The binder covered a largely hydrophobic, helical surface on an ArsR family transcriptional regulator from a Candidatus Lokiarchaeota archaeon. Phenylalanines and leucines filled the middle of this surface, and charged residues lay along its rim.

Target sequence: MSKEDTFDTEIEKLEEEIVDFLLNKSYFFAGQKTPFAIIKVYFLTRRDLTQEMIKKLTGLSRGTISQELKKLIDAKVIRKNKVSSTGEITYTLDSVEFAFIHAFYNAQKDLVDFDKELAELKADIEKNLNDINDLNGFDEINQIVNLFSLSMPFTLGLYKMLEEELRELKNKRS

The starting minibinder had 71 residues and met the target with two helices: NEESEEEIVILLIEAEDLIEEASLAFFEGGFEASLDGEEDPIEVIEELYEVTAEILEELLKKIREIYDEDN

The two are predicted to dock like this:
């Protein structure tokens, strides 16, 4: 890498899309957890929580907590419960099965969204190949795109095994 | 019952963690194979997948067994 060489601007835009997905929608950077995932796990361990308890356990802002609780209620993972003697609303886990279906749905949704963007990136690369294949950074970015394209079906296959098992368990309940 | 539900929840968390770890391993293994040039990236990923799928099947079997005992 020379002192004046960074990736060419067009390749930097492709890199930025990949970096954005990795930082915001991918678990490939293990150890980063979204507020949604953290709060959901505490509902699995504690079953009943108030916003004050969630703030103490997670350190998240009340605004973030309120947003994530709304998402969990809309997904029917939790519900509002009784008001405590202090006037606080208690939220309770509504369904273990729904909690896991929505957990896997969110993980799969991020992967499906990434797979769609990856297919669009590959199509853009193929359409413009003659214009971009000699640009600085192309080989590096193209290698990453190809590796995600190769690996994604296997990741989705593992999630499909899990989804099929959960569906079979729900069918046995009827 | 609540004890069986807790066991199922723990196993489901383990299954999700396994899939996340495997997905990273697919990318890393494929990347290393492409740098080495002596291994086909897809063959490396397929081998990792097969091992992971066997482990995942065992976790899912445990979940099914716990569920069947309660019902």
């Amino acid at each position: 890498m020379s002192k004046e060489d960074t990736f060419d601007t067009e390749i930097e835009k492709l890199e930025e899309e990949i970096v954005d997905f990795l930082l915001n929608k991918s678990y490939f950077f293990a150890g980063q957890k979204t507020p949604f995932a953290i709060i959901k796990v505490y509902f699995l361990t504690r079953r009943d929580l108030t916003q004050e308890m969630i703030k103490k356990l997670t350190g998240l802002s009340r605004g973030t907590i309120s947003q994530e609780l709304k998402k969990l209620i809309d997904a029917k993972v939790i519900r509002k419960n009784k008001v405590s003697s202090t006037g606080e609303i208690t939220y309770t886990l509504d369904s273990v099965e729904f909690a896991f279906i929505h957990a896997f749905y969110n993980a799969q949704k991020d992967l499906v969204d990434f797979d769609k963007e990856l297919a669009e990136l590959k199509a853009d690369i193929e359409k413009n190949l003659n214009d971009i294949n000699d640009l600085n950074g192309f080989d590096e970015i193209n290698q990453i795109v190809n590796l995600f394209s190769l690996s994604m079906p296997f990741t989705l296959g593992l999630y499909k095994m899990l989804e099929e098992e959960l569906r079979e368990l729900k069918n046995k309940r009827s | 019952n609540e004890e069986s539900e807790e066991e199922i929840v723990i196993l489901l968390i383990e299954a999700e963690d396994l899939i996340e770890e495997a997905s990273l391993a697919f990318f890393e293994g494929g990347f290393e194979a492409s740098l080495d040039g002596e291994e086909d990236p897809i063959e490396v990923i397929e081998e990792l997948y097969e091992v992971t799928a066997e482990i995942l099947e065992e976790l899912l079997k445990k979940i099914r067994e716990i569920y069947d005992e309660d019902n």

All structures and binding effects described here were computed, not measured. Substitutions refer to the binder, and each design was built from and compared with the best design so far.

V9N/E20Q was predicted to be about binding-neutral and was not kept. Binder position 9 traded the target's L44 and F100 for V96, while position 20 moved from target Y27 to F28, apparently an even exchange.

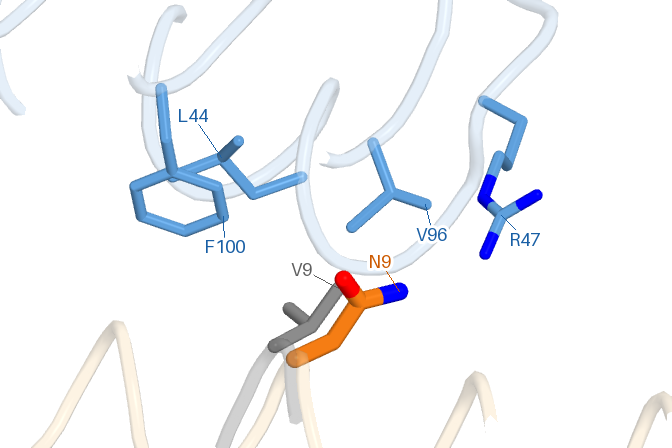
V9N beside target L44, V96 and F100, with the old side chain gray, the new one orange and target residues blue. Here and below, any dashes link polar atoms that lie close in one sampled model; a bond that most other predictions lack is treated as absent in the text.

The sequence containing Y49H/Y67I bound with nearly unchanged predicted tightness and was set aside. Histidine preserved the tyrosine's packing against target F154 and L158. Binder I67 lost contact with target K172 and a hydrogen bond to L169's backbone but still met L169 and R173, suggesting that the bond was dispensable.

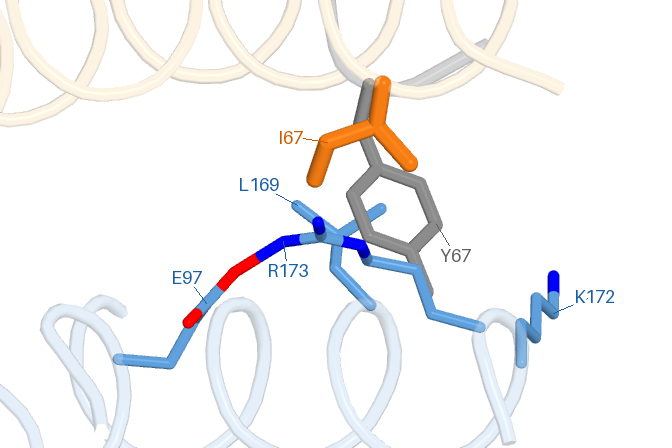
Y67I beside target L169, K172 and R173.

When E5D/L12Q/S23G/I45M was put into the binder, predicted affinity roughly held, and the starting design stayed. The salt bridge to target R47 and hydrogen bond to T155 disappeared, as did position 12's contact with target F100. The binder shifted, bringing its F26 onto target S151 and its P41 onto target L147, perhaps in compensation.

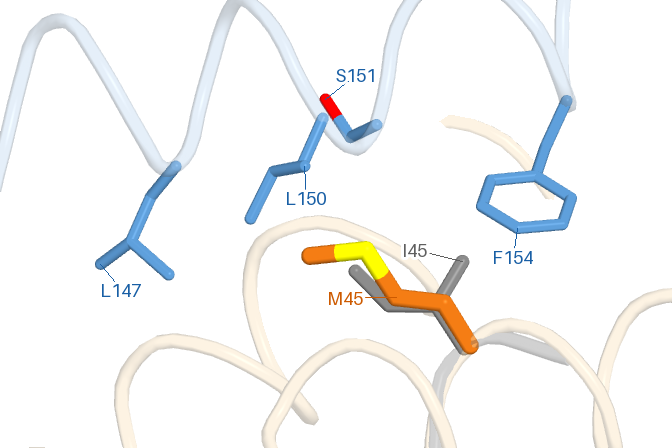
I45M beside target L150, S151 and F154, with the old binder overlaid on the new pose.

In the E16L/I45M/E46R variant, predicted recognition of the target improved. Binder E16 had touched only target F104, whereas leucine also reached F100, Y159 and L162. Binder positions 45 and 46 kept their partners. Replacing a charge amid hydrophobic residues was the likeliest benefit, although it was not tested alone. All three substitutions were carried forward.

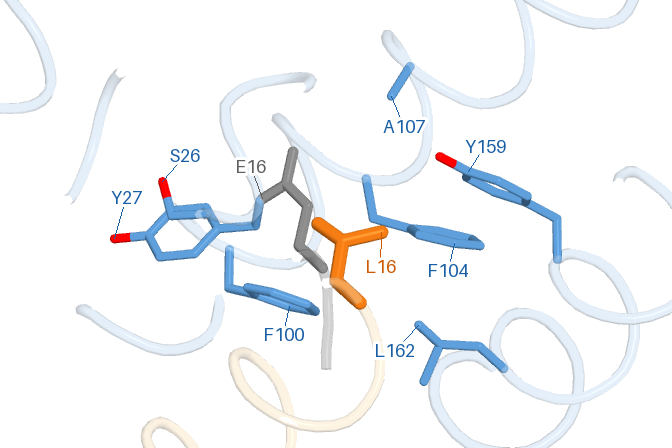
E16L among target F100, F104, Y159 and L162.

With F27M/M45E/R64K, modelled binding went down. Binder M27 lost target I144, and K64 exchanged a salt bridge to target E165 for proximity to the like-charged K172. Binder E45 hydrogen-bonded to target S151, but placing a carboxylate against L150 and F154 probably carried a desolvation cost.

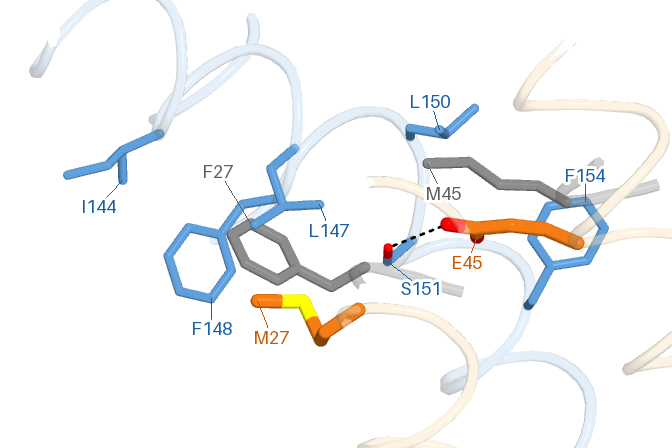
M45E and F27M beside target I144, L147, S151 and F154.

E5Y/I19W/G30M/I63Y was a large predicted loss for binding. This design could not be placed reliably on the target, so its contacts were unknown. Every substitution added bulk, and tryptophan may have overfilled the space that binder I19 had occupied among target L158, Y159 and L162.

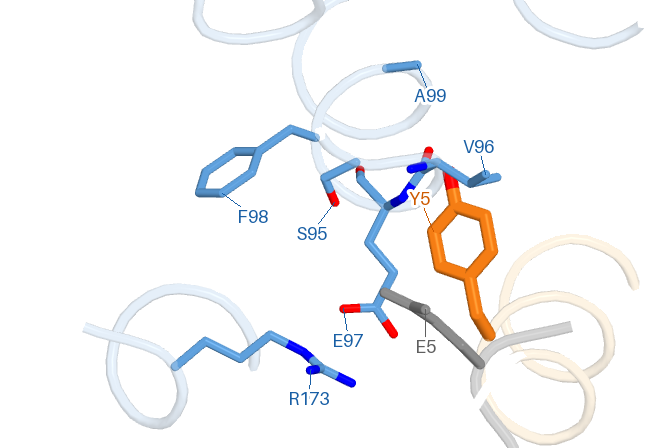
E5Y near target V96, E97 and R173, with the variant overlaid on the earlier pose.

The sequence containing S23E/G30L/R46K/R64E was predicted to bind more loosely. Binder E23 gained a hydrogen bond to target Y159, L30 added packing around target L150, and K46 stayed on target F154. However, the charge reversal at 64 replaced a salt bridge with likely repulsion from target E165 and E168, which may have outweighed the additions.

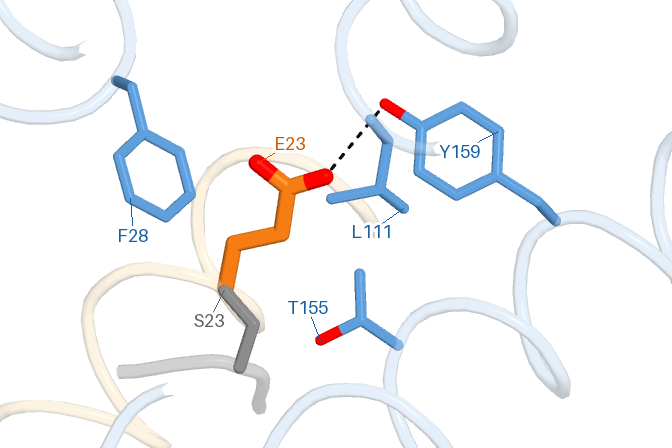
S23E beside target F28, T155 and Y159.

When L12Q/I13W was introduced, predicted affinity rose. Glutamine retained the leucine's contacts with target F100 and L166, while tryptophan extended from F100 to A103. Binder M45 also picked up target L147. The broad indole ring plausibly covered more hydrophobic surface than isoleucine could. Both substitutions were kept.

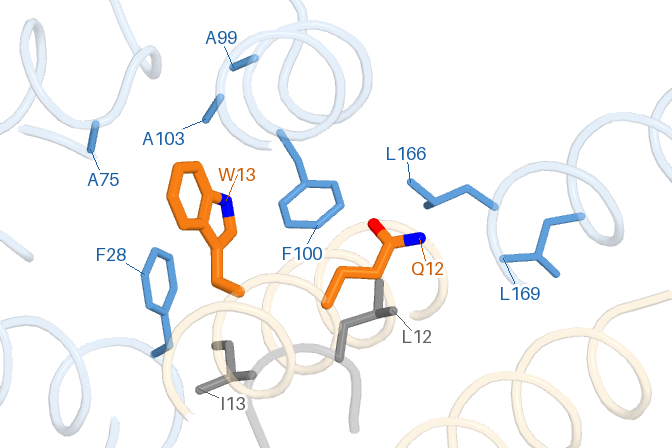
I13W and L12Q beside target F100, A103 and L166.

In the E20M/D68T variant, computed recognition about equalled that of the best design so far, which was retained. Methionine settled against target Y27, while threonine gave up the salt bridge to target K172. The effects may have cancelled, or both may have been small.

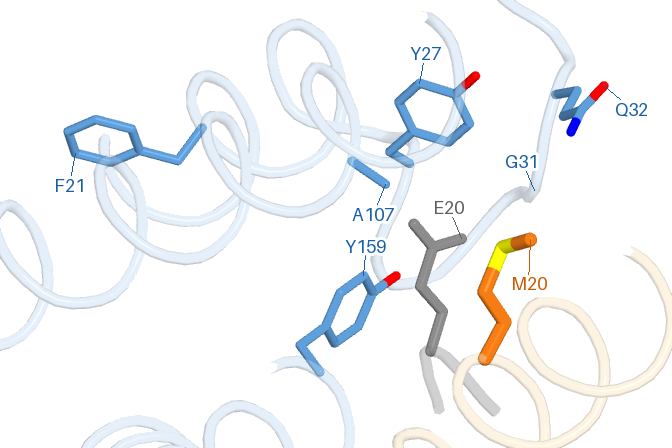
E20M beside target Y27, A107 and Y159.

With L16M/G30L/S34V/R46Y, predicted binding went down sharply. Binder M16 no longer reached target Y159, while V34 and Y46 found no new partners. Binder L30 pressed against target L147 and L150, which the binder's M45 lost, and binder F27 lost target I144. A side chain in place of glycine may have displaced useful packing.

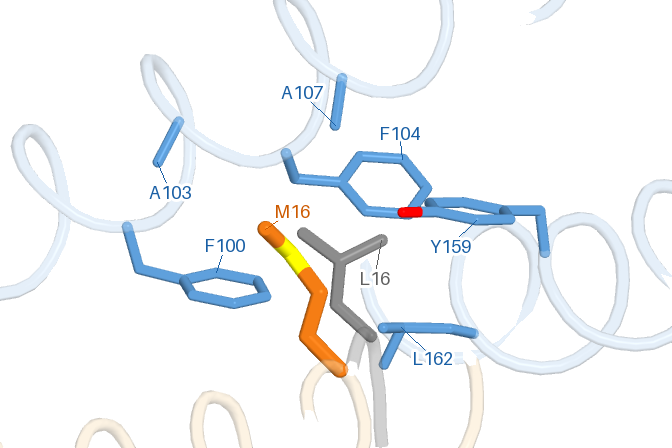
L16M among target F100, F104 and Y159.

S23R/S34A/M45I was a large loss for predicted binding. No dependable bound arrangement emerged to explain it. Isoleucine at 45 had been accommodated earlier, and binder S34 had only grazed the target, so a plausible cause was the long, charged arginine replacing a small serine against target T155.

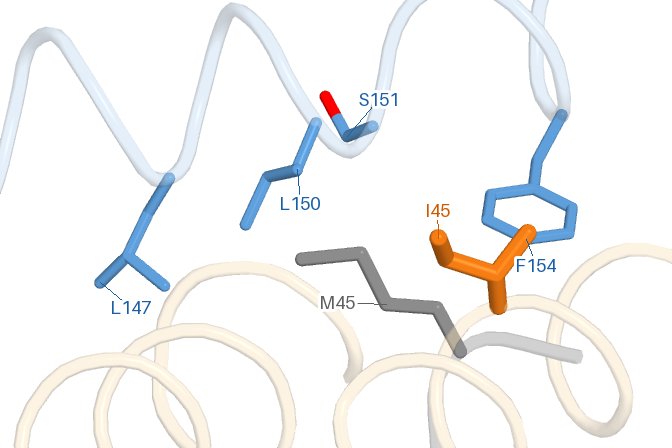
M45I beside target L147, L150 and F154, with the variant overlaid on the earlier pose.

The sequence containing F31A/I63M bound about as tightly in the prediction and was not adopted. Alanine surrendered most of the packing against target Q143 and L147, and methionine left target L169. Those contacts apparently contributed little.

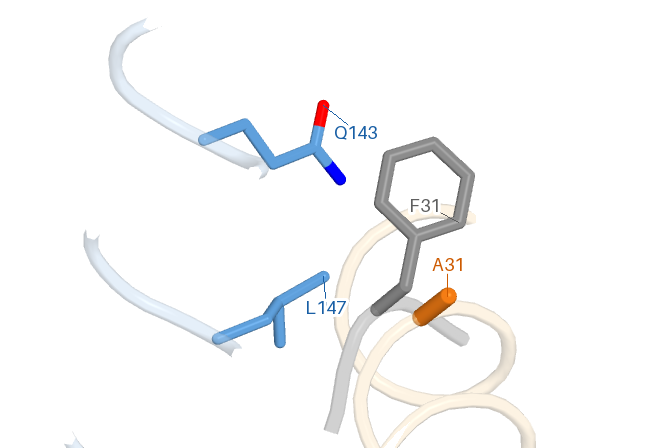
F31A beside target Q143 and L147.

When V9N/E20Q/L24V/I42Y was put into the binder, expected affinity rose. Tyrosine kept the isoleucine's contact with target L150 and added F154. Binder N9 stayed on target V96, while Q20 and V24 merely brushed the surface. Since V9N/E20Q had earlier been about neutral, the added aromatic packing was a reasonable, though unproven, explanation. All four substitutions were carried forward.

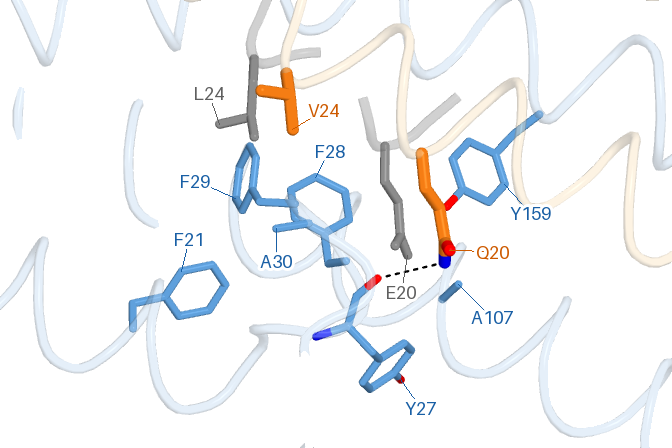
E20Q and L24V near target Y27, F28 and F29.

In the W13I/M45I/I55E/Y67E variant, predicted recognition was poorer than in the best design so far. Binder I13 lost target A103 and scarcely reached F100, while binder I45 lost target L147. The glutamate at 55 made no lasting contact, and that at 67 left target K172 but formed a salt bridge with R173. This ion pair apparently could not repay the lost packing.

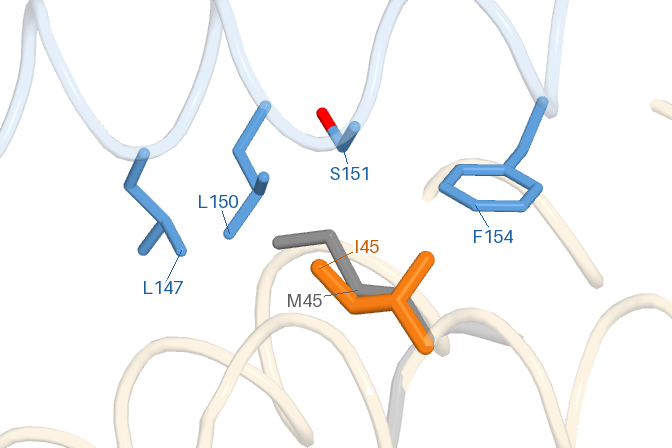
M45I beside target L147, L150, S151 and F154.

With Y42I/Y49I, computed binding went down. Binder I42 lost target F154, whereas binder I49 still touched F154 and L158. Both substitutions removed rings from around the same target phenylalanine, suggesting that it favored aromatic partners, although their effects were not separated.

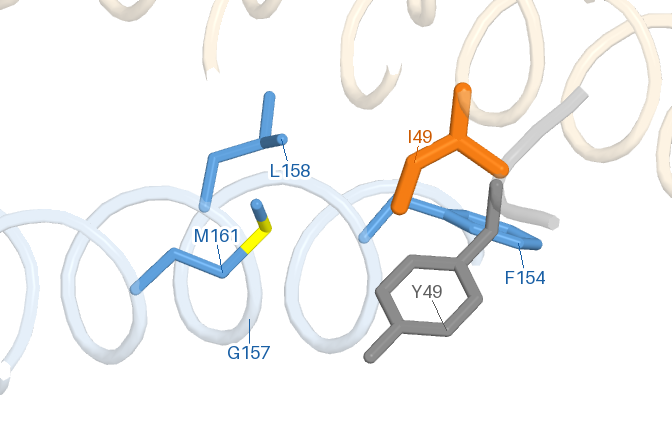
Y49I beside target F154 and L158.

S23G/S34Y/Y49F was roughly binding-neutral in the prediction and was not kept. Glycine loosened the contact with target T155, and tyrosine replaced a hydrogen bond to target Q143 with packing against Q143 and L147. Binder F49 held target F154 and L158, so the hydroxyl at 49 seemed unnecessary.

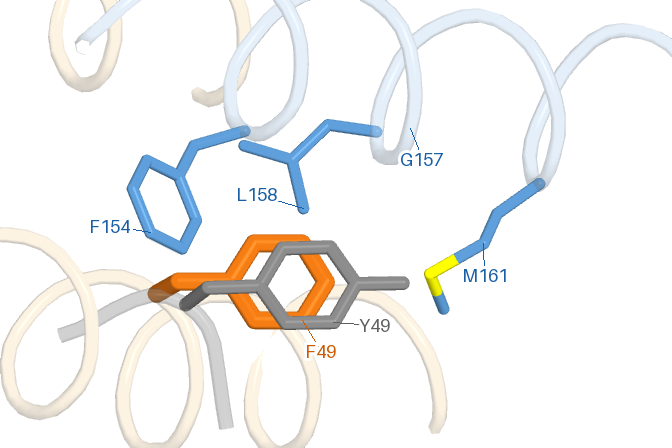
Y49F beside target F154, L158 and M161.

The sequence containing A15V/Y49F/Y67W was predicted to bind far more loosely. Binder F49 added target G157, but W67 lost target L169 and K172, keeping only R173. Although binder V15 stayed on target L162, its neighbor W13 lost target A103, and L16 lost target F104 and Y159. Since Y49F had just been tolerated, bulk at 15 or 67 may have disturbed the fit.

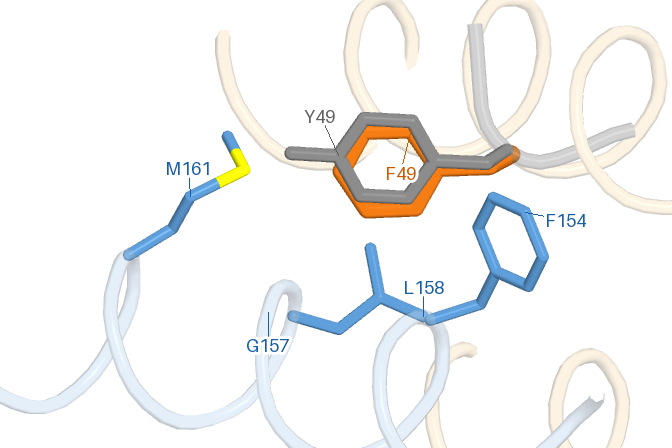
Y49F beside target F154, G157 and L158.

The best design overall carried V9N/L12Q/I13W/E16L/E20Q/L24V/I42Y/I45M/E46R. It was predicted to bind far better than the starting design, with a confidently modelled interface.

Final sequence: NEESEEEINILQWEALDLIQEASVAFFEGGFEASLDGEEDPYEVMRELYEVTAEILEELLKKIREIYDEDN

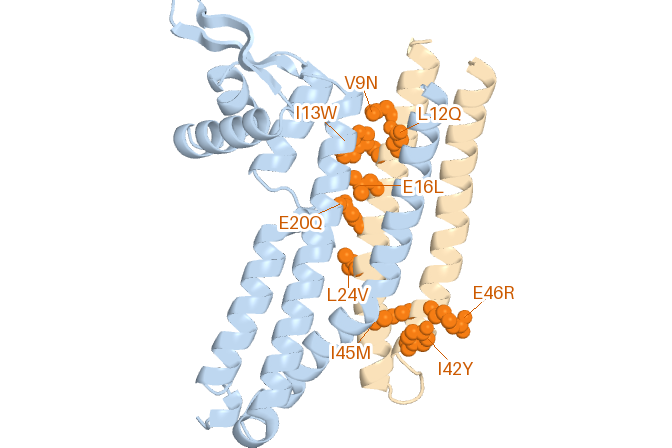
The final complex, with the target pale blue, the binder pale orange and side chains that differ from the start as orange spheres.

The predictions favored a binder that covered this target's hydrophobic surface closely. On the binder's first helix, that meant tryptophan at 13 and leucine at 16 around target F100, isoleucine at 19 against target L158 and L162, and phenylalanine at 27 against target I144, L147 and F148. On the second, it meant rings at 42 and 49 around target F154, methionine at 45 reaching target L147, and arginine at 64 paired with target E165. Binder positions 9, 20 and 31 were more permissive.

Because substitutions came in groups, these individual preferences remained inferences. With that caution, the predictions favored avoiding charges at binder positions 16, 23 and 45, an acidic residue at 64, and extra bulk at 15, 19, 30 or 67.